The starting design is a nanobody directed at a bacterial bAvd-like domain-containing protein. All structures and binding outcomes here are computed, not measured.

Target sequence: MNNDFTQNLPIVQRIYGFYKTFHSYLGKFPKSEKYTLGQTIESNTLKMLEEILLVGNSSIDPSLKKDKLILASSKLDLIKLLIRLSYDIKAIDQKGYIALEEMLQEIGKMLGGWIRSIKV

Starting nanobody: QVQLVESGGGLVQAGGSLRLSCAASGYDLGKDMVGWFRQAPGKEREGVAAMFPFIGLTLYADSVKGRFTISRDKGKNTVYLQMDSLKPEDTATYYCAADIDGRGLIESLQWGQGTQVTVSS

Residues are numbered sequentially along each chain, not by an antibody scheme. The nanobody lies against the target's helices, with its second binding loop, CDR2, supplying much of the nonpolar contact. Its F52, F54 and I55 gather around target Y16, while A50, L57 and L59 cover target F5 and L53. Binder M33 and F37 meet target L9. In CDR1, D32 forms a salt bridge with target K20, and CDR3 reaches target R14.

## Variant 1: G104E

Problem: What is the predicted binding consequence of G104E, in CDR3?

Solution: Reduced binding. Glycine only grazes target P10, Q13 and R14, whereas glutamate lies against Q13 and R14, adding a salt bridge and a backbone hydrogen bond to R14. These gains do not explain the loss; perhaps the loop needs glycine's flexibility. The starting nanobody remains the working design.

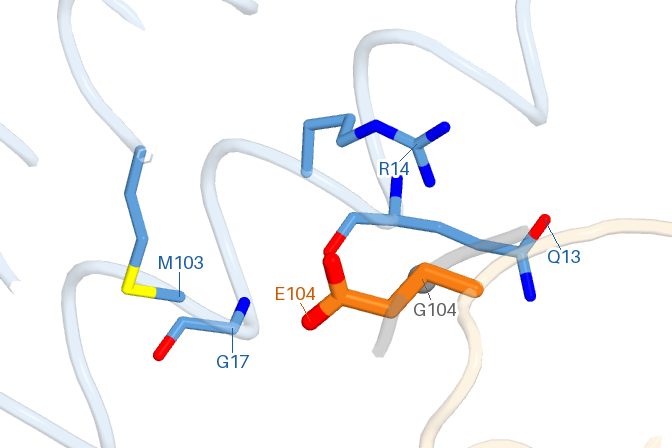
G104E near target Q13 and R14, with the old side chain gray, the new one orange and target residues blue. Here and below, any dashes link polar atoms that lie close in one sampled model; the text counts only contacts that most of the models share.

## Variant 2: K31D

Problem: Is K31D, in CDR1, predicted to make a stronger or weaker binder?

Solution: Stronger. Aspartate keeps the backbone hydrogen bond to target K20 and adds one to Y16, which binder M33 now also touches. A negative charge plausibly suits the neighbourhood of K20 better than another lysine does. K31D joins the working design.

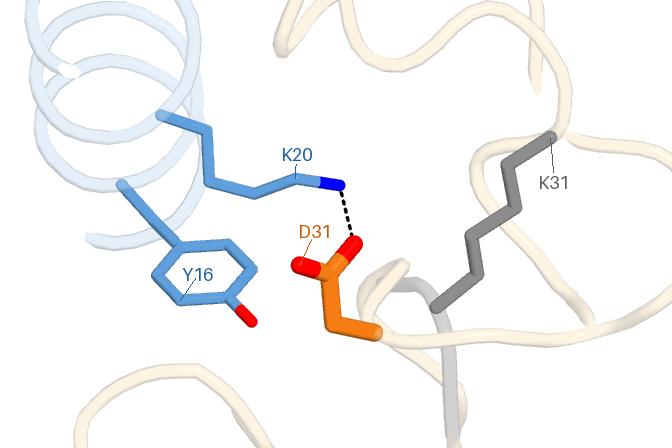
K31D beside target Y16 and K20.

## Variant 3: D28T, D31K, F54G

Problem: Do D28T, D31K and F54G together favour or disfavour predicted binding?

Solution: They disfavour it strongly, and the variant cannot be placed reliably on the target. Binder D28 has no steady contact to lose, but D31K reverses the previous gain, and F54G removes a ring resting on target Y16, Y19, K20 and H23. Either could contribute. Nothing is kept.

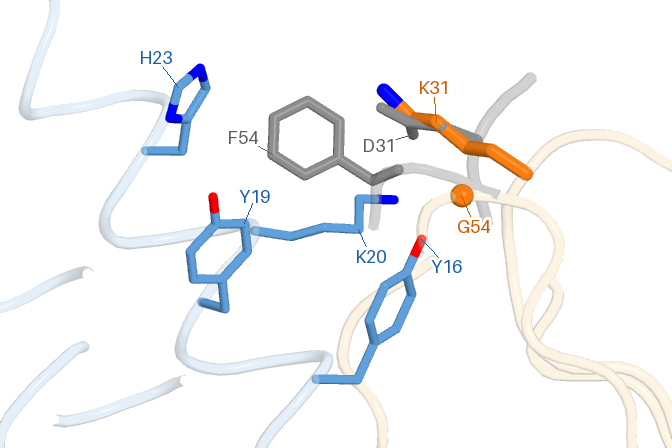
F54G and D31K with target Y16, Y19, K20 and H23.

## Variant 4: A50I

Problem: In which direction does A50I, in CDR2, push modelled binding?

Solution: Nowhere; it stays about level. Isoleucine touches target F5 as alanine does, while binder M33 loses contact with target Y16, and binder I106 with target P10. The extra bulk seems to buy nothing, so A50 stays.

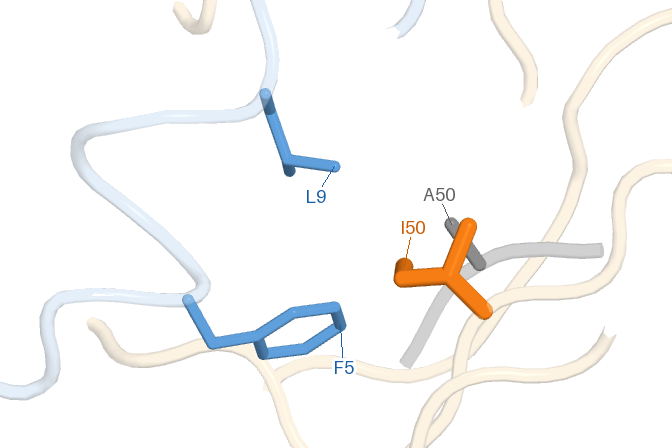
A50I beside target F5 and L9.

## Variant 5: F54L, L105R

Problem: What is the computed binding outcome of F54L with L105R?

Solution: An improvement, and both are carried forward. Leucine at 54 preserves phenylalanine's contacts with less bulk. In CDR3, L105 only brushes the target, whereas arginine makes a backbone hydrogen bond to target Q13 and a salt bridge with target E102. The gain comes despite the like charge of target R14 nearby and the loss of binder D31's bond to target K20. Neither mutation can be credited alone.

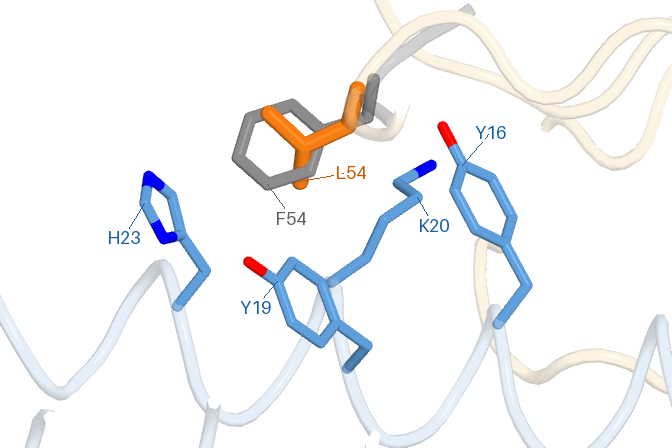
F54L among target Y16, Y19, K20 and H23.

## Variant 6: D32L, R105G, L109F

Problem: Summarise the predicted effect of D32L, R105G and L109F.

Solution: Reduced binding, so none is kept. F109 sits more firmly on target Q13 than leucine does, but the salt bridges from binder D32 to target K20 and from binder R105 to target E102 disappear. CDR3 also loses contacts with target L9 and R14. The missing charge pairs probably outweigh the added ring.

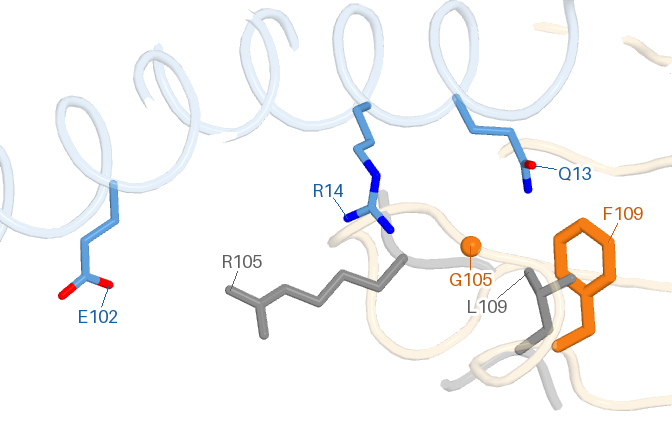
R105G and L109F with target Q13, R14 and E102.

## Variant 7: R105Y

Problem: Is the R105Y variant expected to bind more or less strongly than the working design?

Solution: Neither; it is about on par. Tyrosine keeps the backbone hydrogen bond to target Q13 and gives up the bridge to E102, but rests against R14 without charge repulsion. These effects may cancel. R105 stays.

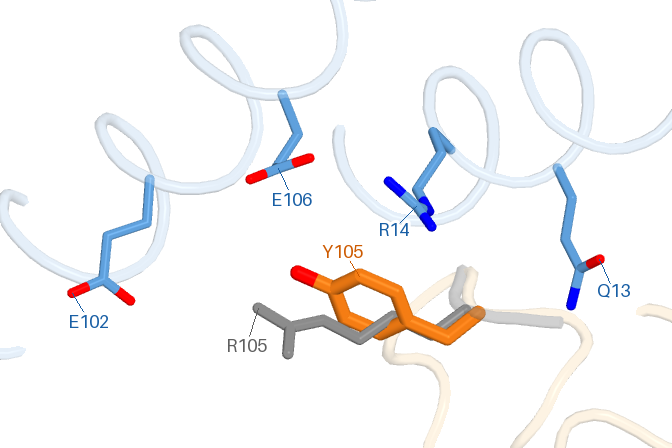
R105Y near target Q13, R14, E102 and E106.

## Variant 8: L54F, G104S, L109D

Problem: Do L54F, G104S and L109D favour or disfavour modelled binding?

Solution: They disfavour it and are dropped. Phenylalanine reaches the same target residues as leucine. S104 trades glycine's backbone hydrogen bond to target R14 for a hydrogen bond to Q13, and D109 loses leucine's faint touch on Q13. Other contacts come and go, including the loss of binder R105's bond to Q13, so no single cause stands out.

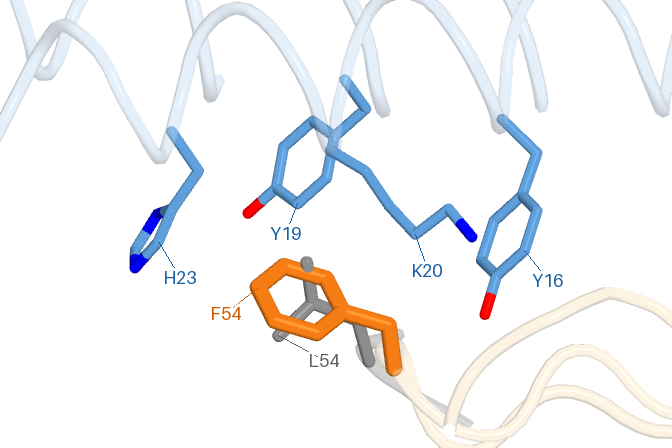
L54F among target Y16, Y19, K20 and H23.

## Variant 9: L29F, I100V, R103S

Problem: Which way do L29F, I100V and R103S push predicted binding?

Solution: Upward, and all three enter the working design. Binder positions 29 and 100 have no steady target contact before or after. R103 skims target R14 and M103, and serine skims only M103. Binder G104 gains a backbone-to-backbone hydrogen bond with R14, while R105 loses its bond to target Q13. CDR3 may settle better with less positive charge near R14, but the mutations' shares are unknown.

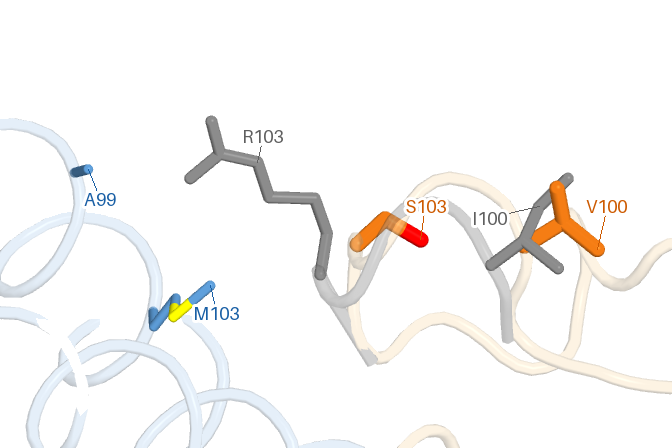
R103S and I100V with target A99 and M103.

## Variant 10: L54Y

Problem: What is the predicted binding outcome of L54Y?

Solution: A large reduction. Tyrosine retains leucine's contacts and adds a hydrogen bond to target H23, and binder D31 regains its bond to target K20. The contacts do not explain the drop, though a bulky ring with a polar tip may be costly to accommodate. L54 stays.

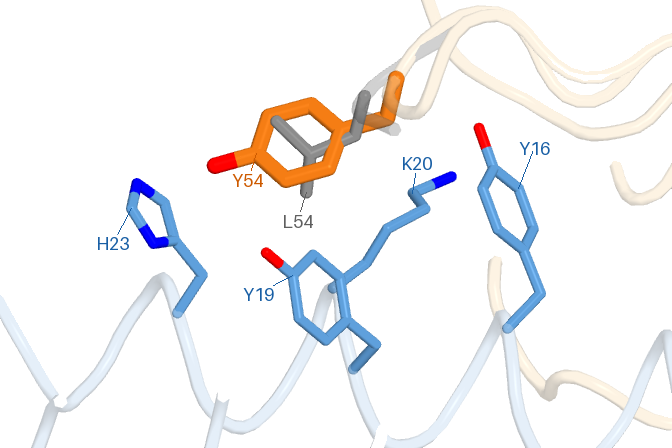
L54Y among target Y16, Y19, K20 and H23.

## Variant 11: M33L, I55R

Problem: Summarise what M33L with I55R does to computed binding.

Solution: Sharply reduced binding, with no trustworthy model of the complex. In the working design, M33 lies across target L9, Q13 and Y16, and I55 nestles against target Y16, Y19 and L46. Putting a charge in that largely nonpolar patch is a likely cost, though branched leucine may also fit poorly at 33. Both are discarded.

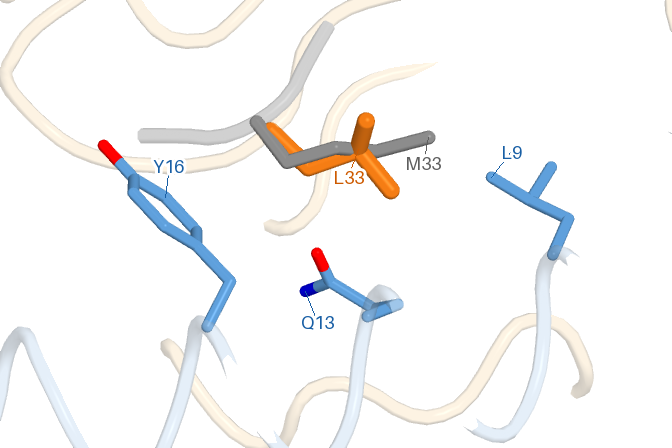
M33L, overlaid on the earlier design's pose, with target L9, Q13 and Y16.

## Variant 12: L54I

Problem: Is the L54I variant a stronger or weaker binder in the prediction?

Solution: Weaker. Isoleucine keeps the contacts with target Y16, Y19 and K20 but no longer reaches H23, although binder P53 now touches Y16. As the two side chains are isomers, shape appears to matter here. Leucine is retained.

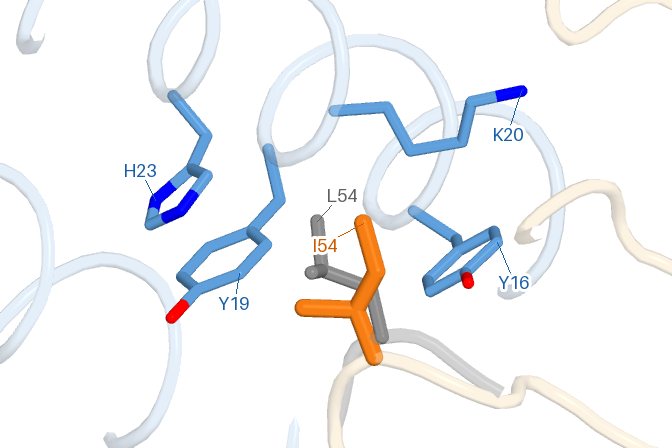
L54I among target Y16, Y19, K20 and H23.

## Variant 13: D99H

Problem: Does D99H, in CDR3, favour or disfavour predicted binding?

Solution: It disfavours it heavily. Histidine touches and hydrogen-bonds to target Q13 as aspartate does, but binder I106 loses contact with target L9. That hardly accounts for so large a drop; the ring or the missing negative charge may disturb the loop. D99 stays.

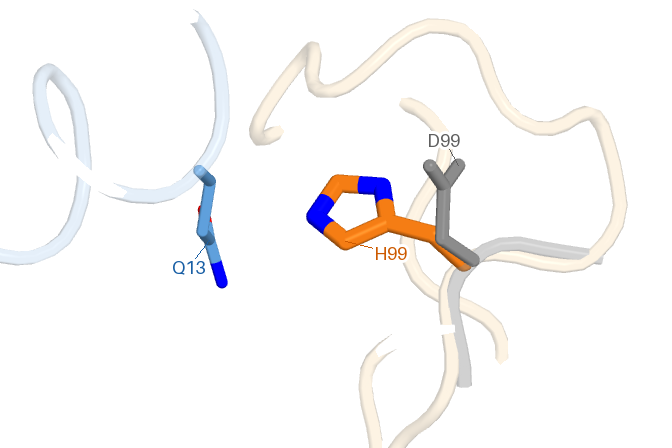
D99H beside target Q13.

## Variant 14: M33E, G104S, E107S

Problem: In which direction do M33E, G104S and E107S move modelled binding?

Solution: Far downward, so none is kept. E33 gains a salt bridge with target K20 but abandons methionine's contacts with L9 and Q13. S104 loses the backbone-to-backbone bond with target R14, S107 loses the salt bridge to it, and binder D99 stops hydrogen-bonding to Q13. The new charge pair apparently cannot repay these losses.

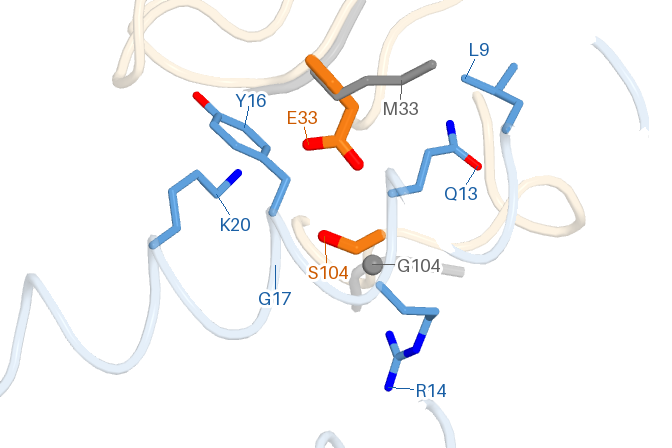
M33E and G104S with target L9, Q13, R14, Y16 and K20.

## Variant 15: D32N, F52G, I55F

Problem: What binding outcome is computed for D32N, F52G and I55F?

Solution: A large reduction, and the binder's placement becomes uncertain. D32N removes the charge paired with target K20, F52G deletes the ring covering target V12 and Y16, and I55F adds bulk where isoleucine meets target Y16, Y19 and L46. Any of these could hurt. The working design is unchanged.

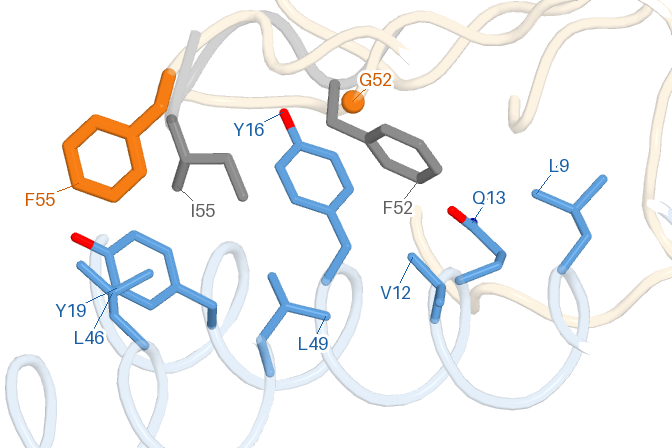
I55F and F52G, overlaid on the earlier design's pose, with target V12, Y16, Y19 and L46.

## Variant 16: A50V, L59A, G104P

Problem: Summarise the predicted consequence of A50V, L59A and G104P.

Solution: Greatly reduced binding. V50 touches target L9 as well as F5, and A59 still reaches target F5 and L53. P104 rests on target R14 but loses glycine's hydrogen bonding to it, and binder R105 loses contact with target R14 and E106. Proline, rigid and lacking a backbone NH, is a plausible cause, though it is not tested alone. None is kept.

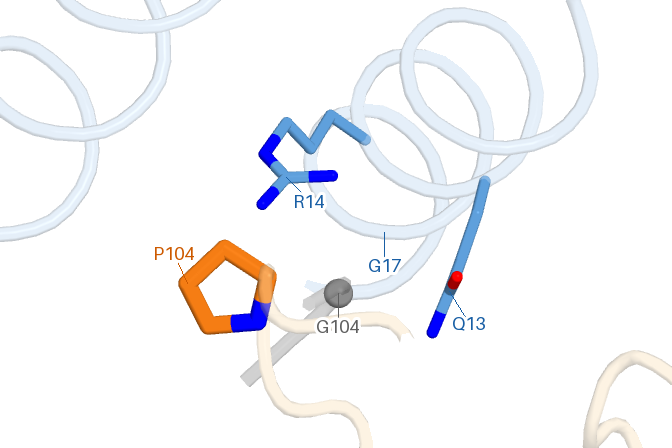
G104P near target Q13, R14 and G17.

## The resulting design

The best design carries L29F, K31D, F54L, I100V, R103S and L105R, and is predicted to bind far better than the start, with a confidently modelled interface.

Final sequence: QVQLVESGGGLVQAGGSLRLSCAASGYDFGDDMVGWFRQAPGKEREGVAAMFPLIGLTLYADSVKGRFTISRDKGKNTVYLQMDSLKPEDTATYYCAADVDGSGRIESLQWGQGTQVTVSS

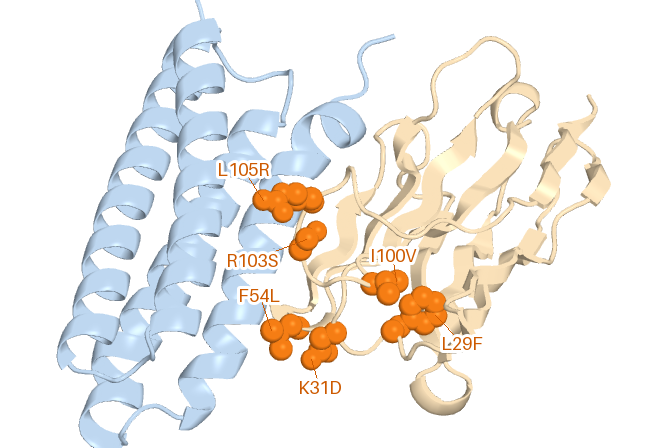
The final complex, with the target pale blue, the binder pale orange and side chains that differ from the start as orange spheres.

The predictions favour nonpolar binder side chains along the target's helices: M33, F52, L54 and I55 around target Y16, F37 and I106 on target L9, and A50, L57 and L59 over target F5 and L53. At position 54, leucine does better than isoleucine and much better than tyrosine.

Around this core, they favour aspartates at binder 31 and 32 near target K20, D99 against target Q13, and G104 and E107 engaging target R14. Binder position 105 accepts arginine or tyrosine.

They argue against replacing G104 or putting histidine at 99. Less directly, since the evidence comes from combined mutations, they also discourage charging the nonpolar core or cutting its side chains down to glycine. An added hydrogen bond or salt bridge does not by itself mean better predicted binding.